# An antibody Fv against a bdelloid cytidyltransferase-like protein

The surface covered by this antibody has two parts: a helix near the target's N-terminus with its flanking loops, and a patch formed by a later helix and loop. The target is a cytidyltransferase-like domain-containing protein from Bdelloidea, possibly just one domain of it. All structures and binding changes here come from computer prediction, with nothing measured at the bench.

Target sequence: MHSESTTDLSNLHFNLNSNIGDRDNVVLIMTGALNPIHRGHISIMIKTREHLERVNNFNVIAGYISPTHDDYVRRKLKNELILGRHRIEMCRRAIDEARQQHWLSIDKAECVGKLTFSPIH

Starting Fv: VH: EVQLVESGGDLVKPGGSLKLSCAASRFTFSDYPMSWVRQTPDKRLEWVATIVGIDDYTYYPDSVKGRFTISRDNAKNTLYLQMSSLRSEDTAMYYCARHQYYSLYYWGQGTSVTVSS VL: DVVMTQTPLSLPVSLGDQASISCRSSQSLPESYGGSYLHWYLQKPGQSPKVLMYKASNRASGVSDRFSGSGSGTDFTLKISRVEAEDLGVYFCSQILNKRSTFGAGTKLELK

Predicted structure:
């Protein structure tokens, strides 16, 4: 279980030593309301990883799905808000159902709603 | 030339405790995930613990969860397996292994644990 | 839990024969560049297991090119083009993708 104060970095650490060849290691981050997450969100992560690895010659060692804070979601979606604890659990279930838990993790930190890439040395 | 040397295997009675050690050398110890794997008398291999990262994330199968604890001391380059509430089915050769390329790439020579009355 | 099934469990050969060992997983194993997350280990008599192949088709350091691995999804194969005495022992397939390893029961390669 994720705690409120920490991001689970176990996938990142485990996968860091999986680099074959001289490819740069990158981390993929998706943020948004995820109210709730659906299969399209997972599909985008998978397809982006495939593209970065095949076309751009990166090694994607981890992906993080980061639901935004309830206050931001409440302001945008009002009565359609699903509380953050439930949105996080739905993300976990979606990752497990897609069998992507070996590289996808949940990040509870608040972020702007964009896909980003972060090189890791 | 990664080197892994296990020690601490012994004959113990059921319900007893034992602490295994794995001395690691010739690599940056804290950078790599480490595992314990046992080979039972029927020659089957069974994974028993994994430790990952600087925050020491730990993973166990149900068969040993709550009885076994993997840990490490990065200053001493040593991996540990604390075993308690030992049962006859825990009798095995215990290996430590270092991960690389998503595999158990380097193995030690093993240390023997026998749990018998 | 991912169950790994090896066939055959015993493989008698003559030196110089070609040998083939099969490994099937109970669920599809993921892949990335460099191959599927399936590994092969060889345990020679009296020794600890030693990595032979990683990510299905990649030979570990020092492994003869007589060994080749293939497969994806649930079906994987290890081949030895010409068996030598040093190849005798027990071959295990394994996966450890989610920090949790599972192993096949092993295939004993032995002389007829």
């Amino acid at each position: 279980m994720h705690s409120e104060s920490t991001t689970d970095l176990s996938n990142l650490h485990f996968n860091l030593n999986s680099n074959i060849g001289d490819r740069d290691n990158v981390v993929l981050i998706m943020t948004g309301a995820l109210n709730p997450i659906h299969r399209g969100h997972i599909s985008i992560m998978i397809k982006t990883r495939e593209h970065l690895e095949r076309v751009n010659n990166f090694n994607v060692i981890a992906g993080y799905i980061s639901p935004t804070h309830d206050d931001y979601v409440r302001r945008k979606l009002k009565n359609e808000l699903i509380l953050g604890r439930h949105r996080i659990e739905m993300c976990r279930r979606a990752i497990d159902e897609a069998r992507q838990q070996h590289w996808l993790s949940i990040d509870k930190a608040e972020c702007v709603g964009k896909l980003t890439f972060s090189p890791i040395h | 030339e990664v080197q892994l040397v296990e020690s601490g295997g012994d004959l113990v009675k059921p319900g007893g405790s034992l602490k295994l050690s794995c001395a690691a050398s010739r690599f940056t110890f804290s950078d790599y995930p480490m595992s314990w794997v046992r080979q039972t008398p029927d020659k089957r291999l069974e994974w028993v613990a994994t430790i990952v990262g600087i925050d020491d994330y730990t993973y166990y199968p149900d068969s040993v969860k709550g009885r076994f604890t993997i840990s490490r001391d990065n200053a001493k380059n040593t991996l540990y397996l604390q075993m308690s509430s030992l049962r006859s089915e825990d009798t095995a050769m215990y290996y430590c292994a270092r991960h690389q390329y998503y595999s158990l790439y380097y193995w030690g020579q093993g240390t023997s644990v026998t749990v018998s009355s | 839990d991912v169950v790994m099934t090896q066939t055959p469990l015993s493989l008698p050969v003559s030196l110089g024969d070609q040998a083939s060992i099969s490994c099937r997983s109970s669920q599809s194993l993921p892949e990335s560049y460099g191959g599927s997350y399936l590994h092969w280990y060889l345990q020679k008599p009296g020794q600890s297991p030693k990595v032979l192949m990683y990510k299905a088709s990649n030979r570990a350091s020092g492994v003869s090119d007589r060994f080749s691995g293939s497969g994806s999804g649930t079906d994987f194969t290890l081949k030895i083009s010409r068996v030598e005495a040093e190849d005798l022992g027990v071959y295990f397939c394994s996966q450890i993708l989610n920090k949790r390893s599972t192993f096949g029961a092993g295939t004993k390669l032995e002389l007829k």

Binder residues are marked HC for heavy chain or LC for light chain, and unmarked residues belong to the target. Numbering runs sequentially along each chain and follows no antibody scheme. Each mutant is built on, and compared with, the best design so far, called the incumbent.

## The heavy-chain loops and the N-terminal helix

The first mutant combines HC Tyr57Phe with LC Tyr33Asp. The HC tyrosine lies against Asp8, Leu9 and Ser10 and hydrogen-bonds to the Leu9 backbone, while the LC tyrosine rests on Ile20 and Arg23. Computed binding goes down. HC Phe57, lacking a hydroxyl, loses the bond and keeps only Ser10. LC Asp33 forms a salt bridge with Arg23 and a backbone hydrogen bond to Glu53, but these apparently do not repay the lost tyrosine contacts.

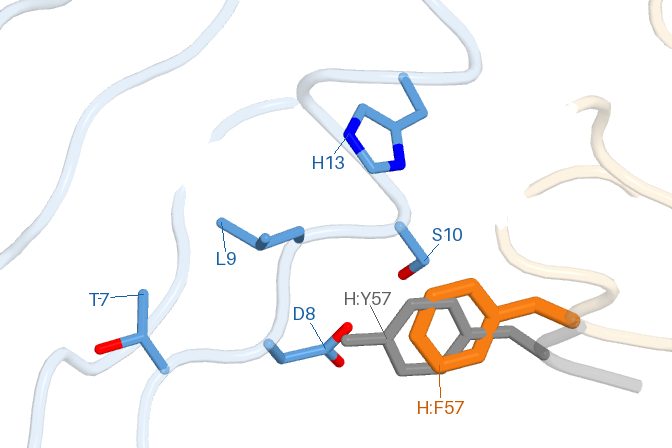
HC Tyr57Phe beside Asp8, Leu9, Ser10 and His13, with the old side chain gray, the new one orange and target residues blue. Throughout, dashed lines are the polar contacts of just the one model drawn; the discussion ignores those that don't recur across predictions.

HC His99Arg and LC Tyr54Ser alter a histidine packed on Phe14 and a framework tyrosine that grazes Ile20. The prediction is about level, so the starting design stays. HC Arg99 still lies against Phe14, and the LC serine has little contact to lose.

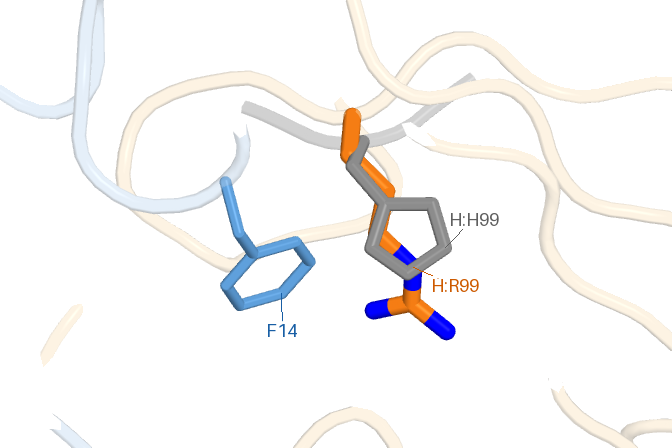
HC His99Arg next to Phe14.

Another mutant carries HC Pro33Glu, HC Tyr101Ser, HC Tyr102Phe and LC Ile96Val. HC Pro33 sits on Phe14, which LC Ile96 just reaches. HC Tyr101 covers Ile20, and HC Tyr102 packs against Asn15 and Ser18, hydrogen-bonding to the latter. The result is a large predicted loss. No reliable binding arrangement emerges, leaving no contacts to interpret. A charge beside the Phe14 ring could be costly, but any of the four substitutions may contribute.

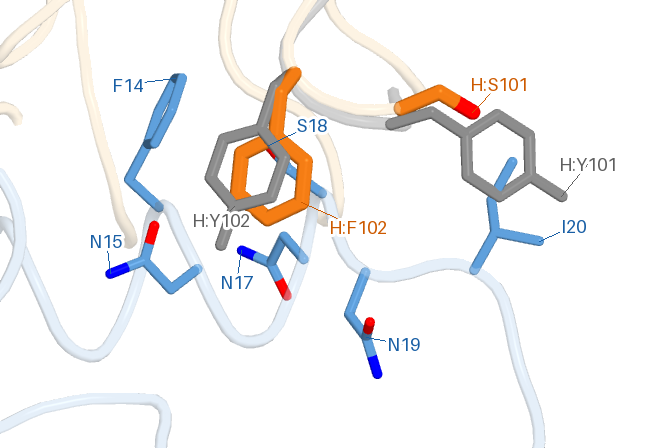
HC Tyr102Phe and HC Tyr101Ser near Phe14, Asn15, Ser18 and Ile20.

HC Tyr101Ser is then paired with HC Asp31Asn, removing the ring from Ile20 and altering a residue whose backbone bonds to Asn17. Computed binding hardly moves. HC Asn31 keeps that bond, as a main-chain interaction allows, while HC Ser101 only skims the target. This serine alone is therefore unlikely to explain the previous mutant's result.

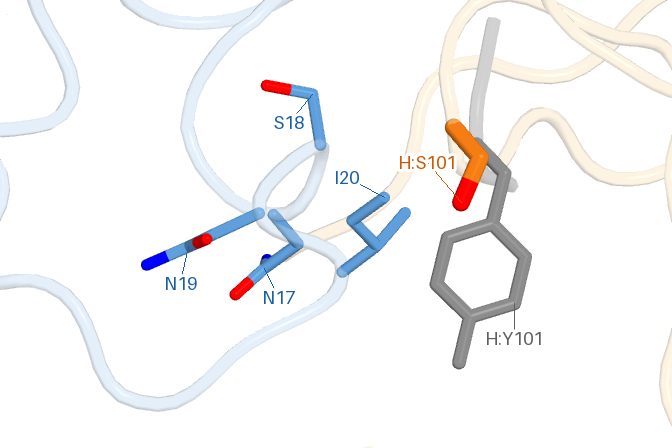
HC Tyr101Ser with Asn17, Ser18, Asn19 and Ile20.

## CDR-H1, CDR-L1 and CDR-H2

HC Pro33Ala and LC Gln27Trp replace the proline on Phe14 and a glutamine lying against Arg99. This mutant comes out ahead in the prediction and becomes the incumbent. The pose shifts: HC Ala33 packs on Asn17 and makes a backbone-to-backbone hydrogen bond with it. HC Val52 and the HC Gly53 backbone also engage Asn17, and HC Tyr32 moves onto Ile20, though HC Tyr57 and HC Tyr59 lose their hydrogen bonds.

Alanine is small and has the backbone NH that proline lacks, which may let the loop settle against Asn17. LC Trp27 offers Arg99 a broad aromatic face, so either substitution could be helping.

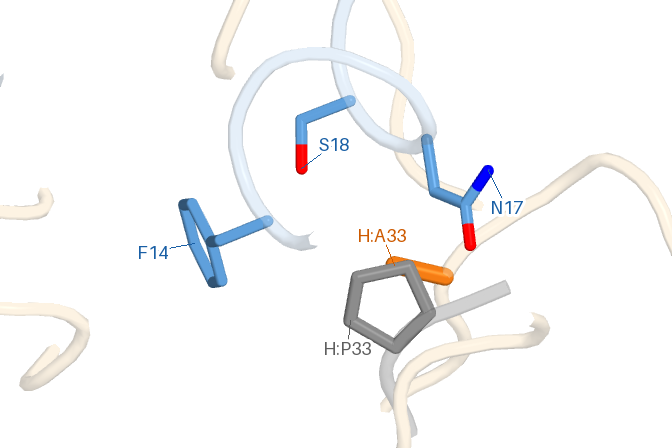
HC Pro33Ala beside Phe14, Asn17 and Ser18.

LC Ser32Thr and LC Tyr37Lys change residues that lightly brush Arg49, with the serine also near Glu53 and the tyrosine near His102. There is no appreciable predicted change. LC Thr32 has no persistent contact and LC Lys37 merely grazes His102, suggesting that both positions are peripheral in this pose.

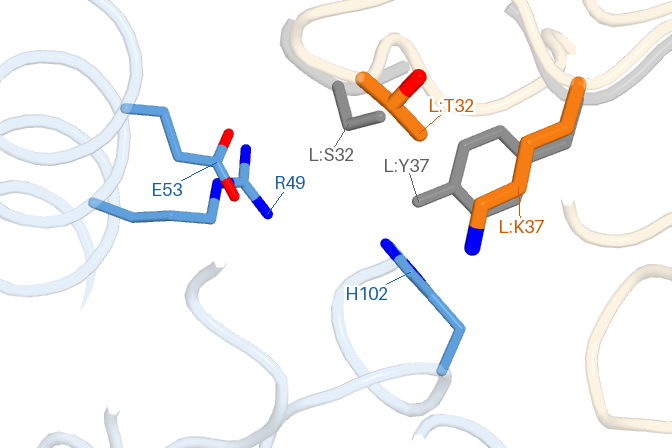
LC Tyr37Lys and LC Ser32Thr near Arg49, Glu53 and His102.

In the mutant with HC Thr50Ile and LC Pro30Phe, the original threonine scarcely reaches Phe14 and the proline rests on His102. The pair comes out behind in the prediction. HC Ile50 does pack on Phe14, but HC Val52 leaves Asn17, HC Ile54 leaves His13 and Leu16, and LC Phe30 finds no lasting partner. Added bulk may displace CDR-H2, although the two substitutions cannot be separated.

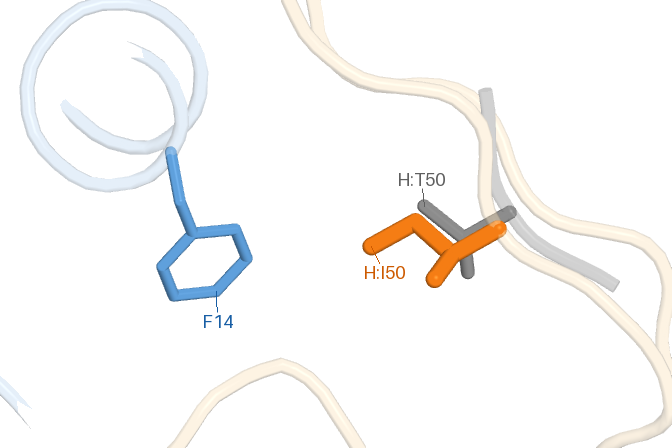
HC Thr50Ile next to Phe14.

HC Val52Ile and LC Trp27Tyr are conservative changes to a valine touching His13, Phe14 and Asn17 and the tryptophan on Arg99. Computed binding holds steady, and the incumbent stays. Both replacements keep those contacts, and LC Tyr27 adds a hydrogen bond to Gln101. Side chains of the same class seem to serve about equally here.

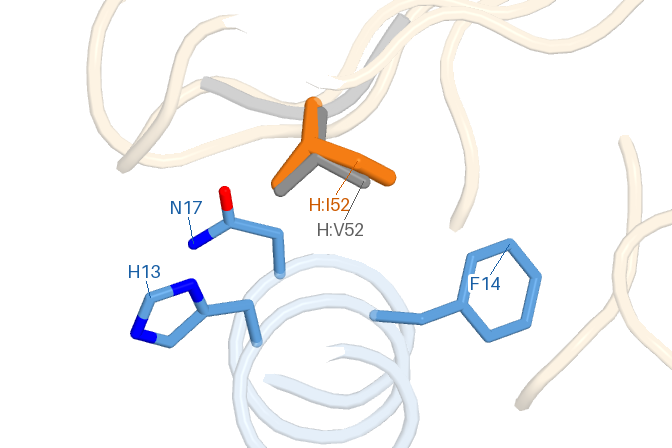
HC Val52Ile against His13, Phe14 and Asn17.

## CDR-H3 and its neighbors

HC Tyr102Phe now appears alongside LC Pro30Leu. The tyrosine packs on Asn15, Ser18 and Asn19, with a main-chain bond to Ser18, and the proline touches His102. The prediction is essentially unchanged. HC Phe102 preserves all of the tyrosine's contacts, so the hydroxyl looks dispensable. LC Leu30 loses His102 at no evident net cost.

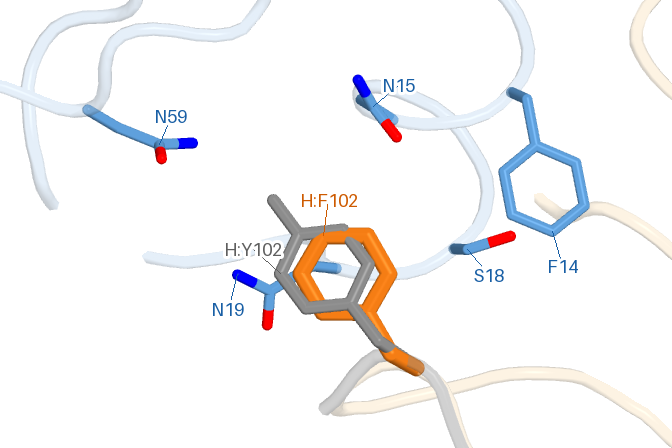
HC Tyr102Phe with Phe14, Asn15, Ser18 and Asn19.

A broader mutant combines HC Asp55Phe, HC Tyr102Gly, LC Trp27Gln and LC Lys99Leu. HC Asp55 hydrogen-bonds to His13, HC Tyr102 covers Asn15, Ser18 and Asn19, and LC Trp27 lies on Arg99. LC Lys99 packs along Ser10, Asn11 and Phe14 and hydrogen-bonds to Asn11. Computed binding goes down sharply, and the complex can no longer be placed with confidence. Removing two rings and two hydrogen-bonding side chains plausibly strips too much away, but no one substitution can be blamed.

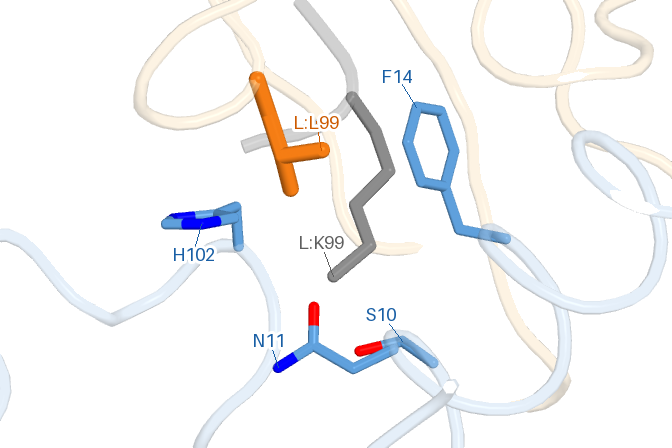
LC Lys99Leu beside Ser10, Asn11 and Phe14.

HC Ala33Ser and HC Gln100Glu affect the alanine on Asn17 and a glutamine that hydrogen-bonds to the Ile20 backbone. They bring a predicted loss. HC Ser33 sits on Phe14 instead, as the proline did, and HC Val52 and HC Gly53 also let go of Asn17. HC Glu100 barely reaches Ser18, perhaps because a carboxylate cannot donate a hydrogen bond as the amide can. Even small changes seem able to undo this arrangement.

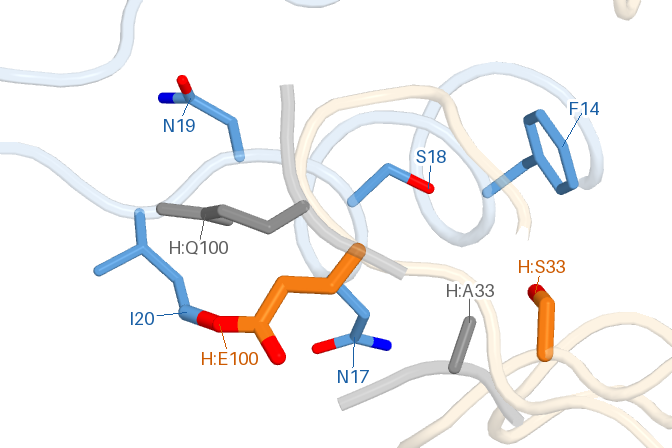
HC Gln100Glu and HC Ala33Ser near Phe14, Asn17, Ser18 and Ile20.

The next mutant has HC Asp56Ser, HC Tyr102His, LC Pro30Thr and LC Ile96Leu. HC Asp56 has no regular partner, HC Tyr102 lies on Asn15, Ser18 and Asn19, LC Pro30 touches His102, and LC Ile96 packs on Phe14. Computed binding goes up, and all four substitutions pass into the new incumbent.

HC His102 keeps the Ser18 backbone bond and packs on Asn15 and Asn19, polar neighbors that should suit an imidazole. LC Leu96 stays on Phe14, while HC Ser56 and LC Thr30 make no stable contact. Elsewhere, HC Tyr57 regains its bond to Leu9, LC Glu31 meets His102 and LC Tyr33 meets Glu50, although CDR-H2 gives up some contact with Leu16 and Asn17. The benefit may be partly indirect, and it belongs to the set.

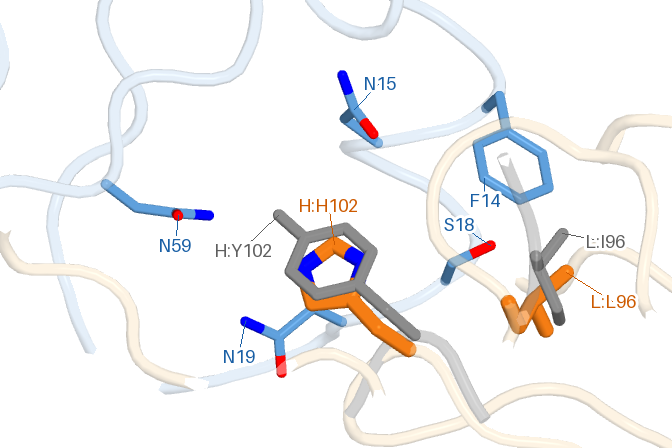
HC Tyr102His and LC Ile96Leu with Phe14, Asn15, Ser18 and Asn19.

## Around Asn17 and Leu9

HC Gly53Ser and HC Asp55Glu change a glycine whose backbone bonds to Asn17 and an aspartate that by now has no steady partner. Predicted binding stays about where it was. HC Ser53 keeps the bond and adds another to Asn17, while HC Glu55 remains unengaged. An extra hydrogen bond may bring little when it simply replaces one to water.

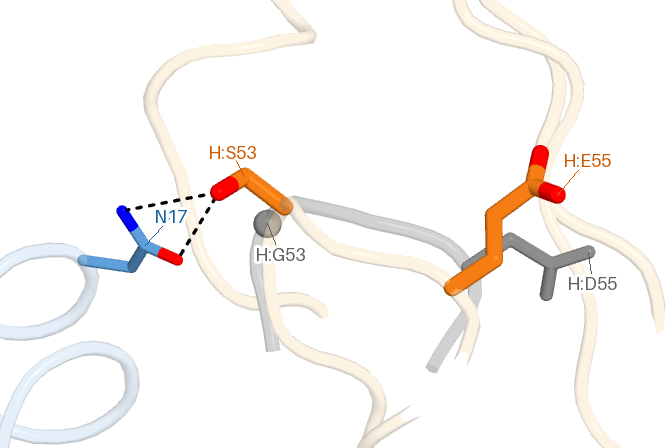
HC Gly53Ser and HC Asp55Glu, shown with Asn17.

HC Ser30Gly, HC Tyr32Leu, HC Tyr101Arg and LC Gly34Phe arrive together. HC Ser30 grazes Asn17, HC Tyr32 packs on Ile20, HC Tyr101 bonds to Ser18 through the main chain, and LC Gly34 just reaches Glu53. The mutant falls behind in the prediction. LC Phe34 gains packing on Glu53, but HC Gly30 loses touch, HC Leu32 leaves Ile20 and HC Arg101 loses the Ser18 bond. HC Ala33 slips from Asn17 to Phe14, so disruption around Asn17 is again a likely cause.

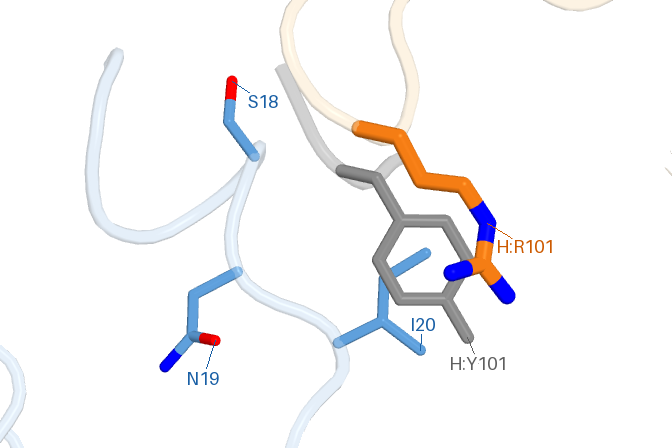
HC Tyr101Arg near Ser18, Asn19 and Ile20.

HC Ala33Leu and HC Tyr57His replace the alanine on Asn17 and the tyrosine that spans Leu9, Ser10 and His13 while bonding to the Leu9 backbone. Computed binding goes down. HC Leu33 packs on His13 and Phe14, and the Asn17 bonds from this position and HC Gly53 disappear. The shorter HC His57 touches Asp8 and Ser10 without the Leu9 bond, and HC Asp55 ends up near the like-charged Asp8. Both substitutions may disturb the fit along the helix.

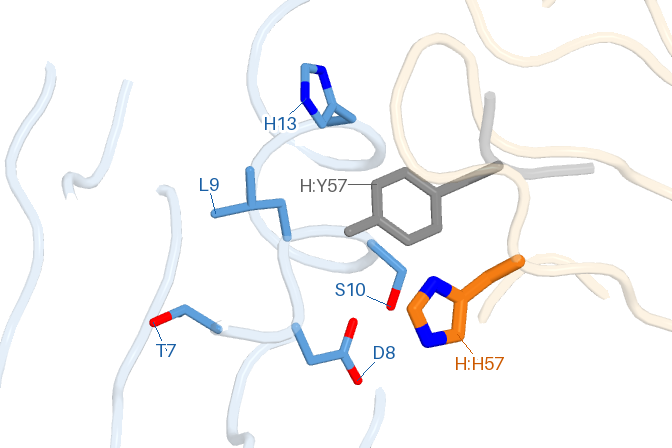
HC Tyr57His beside Asp8, Leu9, Ser10 and His13.

## CDR-L1 and the patch around His102

HC Tyr59Phe comes with LC Glu31Gln. The tyrosine only brushes Ser10, whereas the glutamate forms a salt bridge with Arg49 and both packs on and hydrogen-bonds to His102. The outcome is a predicted gain, making this the incumbent. HC Phe59 packs on Ser10, and LC Gln31 stays against His102 while hydrogen-bonding to Gln100. A neutral amide may be easier to bury here than a charge, and the ring may sit closer without its hydroxyl, but neither is tested alone.

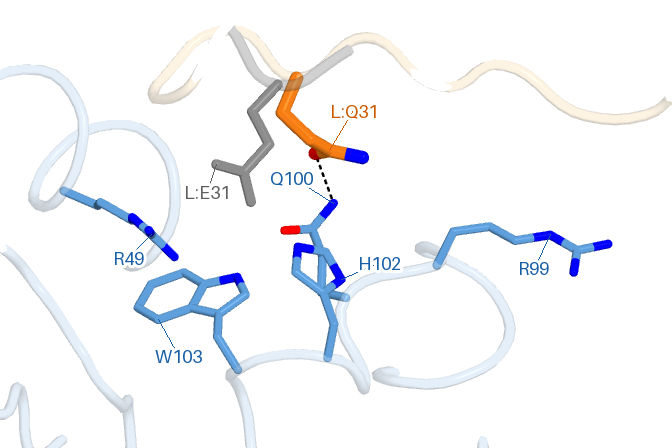
LC Glu31Gln with Arg49, Gln100, His102 and Trp103.

Another combination is HC Tyr32Phe, HC His102Arg, LC Trp27Gln and LC Ser32Asn. HC Tyr32 lies on Ile20, HC His102 bonds to Ser18 and Asn19, LC Trp27 rests on Arg99, and LC Ser32 hydrogen-bonds to Glu50. This mutant comes out behind in the prediction. HC Phe32 keeps Ile20, and HC Arg102 keeps Ser18 but trades Asn19 for Phe14 and Asn15. LC Gln27 bonds to Arg99, while LC Asn32 loses the Glu50 bond. That lost bond and the two missing rings are all plausible causes.

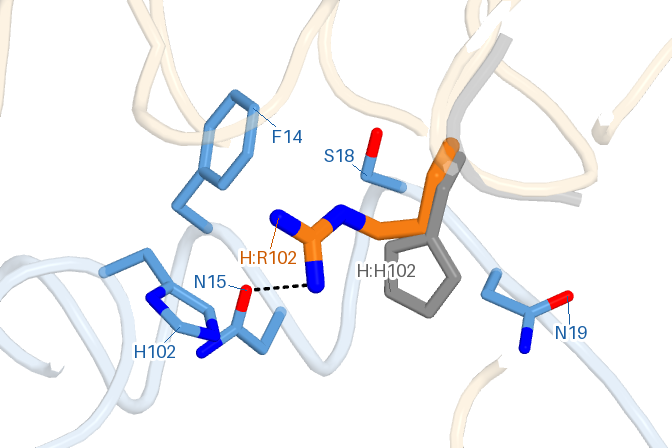
HC His102Arg near Phe14, Asn15, Ser18 and Asn19.

## What the target asks of a binder

The best design overall carries HC Pro33Ala, Asp56Ser, Tyr59Phe and Tyr102His, together with LC Gln27Trp, Pro30Thr, Glu31Gln and Ile96Leu. It comes out far ahead of the starting Fv in the prediction, with a confidently modelled interface.

Final Fv: VH: EVQLVESGGDLVKPGGSLKLSCAASRFTFSDYAMSWVRQTPDKRLEWVATIVGIDSYTFYPDSVKGRFTISRDNAKNTLYLQMSSLRSEDTAMYYCARHQYHSLYYWGQGTSVTVSS VL: DVVMTQTPLSLPVSLGDQASISCRSSWSLTQSYGGSYLHWYLQKPGQSPKVLMYKASNRASGVSDRFSGSGSGTDFTLKISRVEAEDLGVYFCSQLLNKRSTFGAGTKLELK

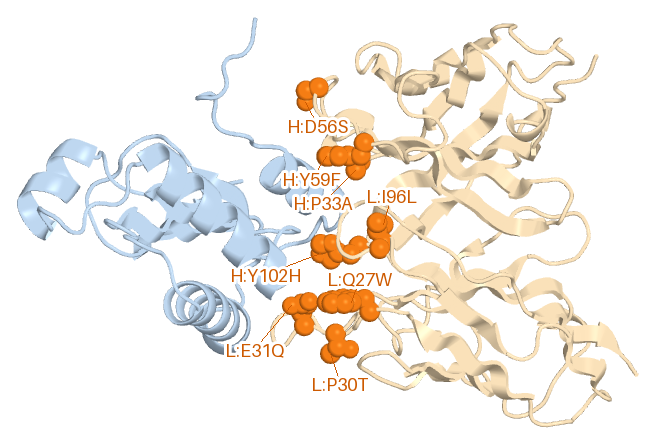
The whole final complex, with the target pale blue, the binder pale orange and side chains that differ from the start as orange spheres.

Along the N-terminal helix, the predictions favor a close backbone fit. HC Asp31, HC Ala33 and HC Gly53 use their main chains to hold Asn17, while HC Tyr101 and HC His102 do the same for Ser18. Alanine is preferred at HC 33, and a ring at HC 102. Around this core, the favored designs have an aromatic HC 32 on Ile20, a glutamine at HC 100 for the Ile20 backbone, and valine or isoleucine at HC 52 on His13 and Phe14. They also keep HC Tyr57 for Leu9 and LC Lys99 for Asn11, and the best places HC Phe59 on Ser10.

On the second patch, they favor an aromatic LC 27 against Arg99, a neutral amide at LC 31 and a serine at LC 32 for Glu50. LC Tyr33 ties this patch together, packing on Ile46, Arg49, Glu50 and Trp103 and hydrogen-bonding to Gln100, His102 and Trp103.

The predictions discourage bulk or polarity at HC 33, replacing HC Tyr57 or LC Tyr33, and removing several rings at once. These preferences are inferred from combined substitutions, and they suggest that a new salt bridge or hydrogen bond is worth little if it disturbs the surrounding fit.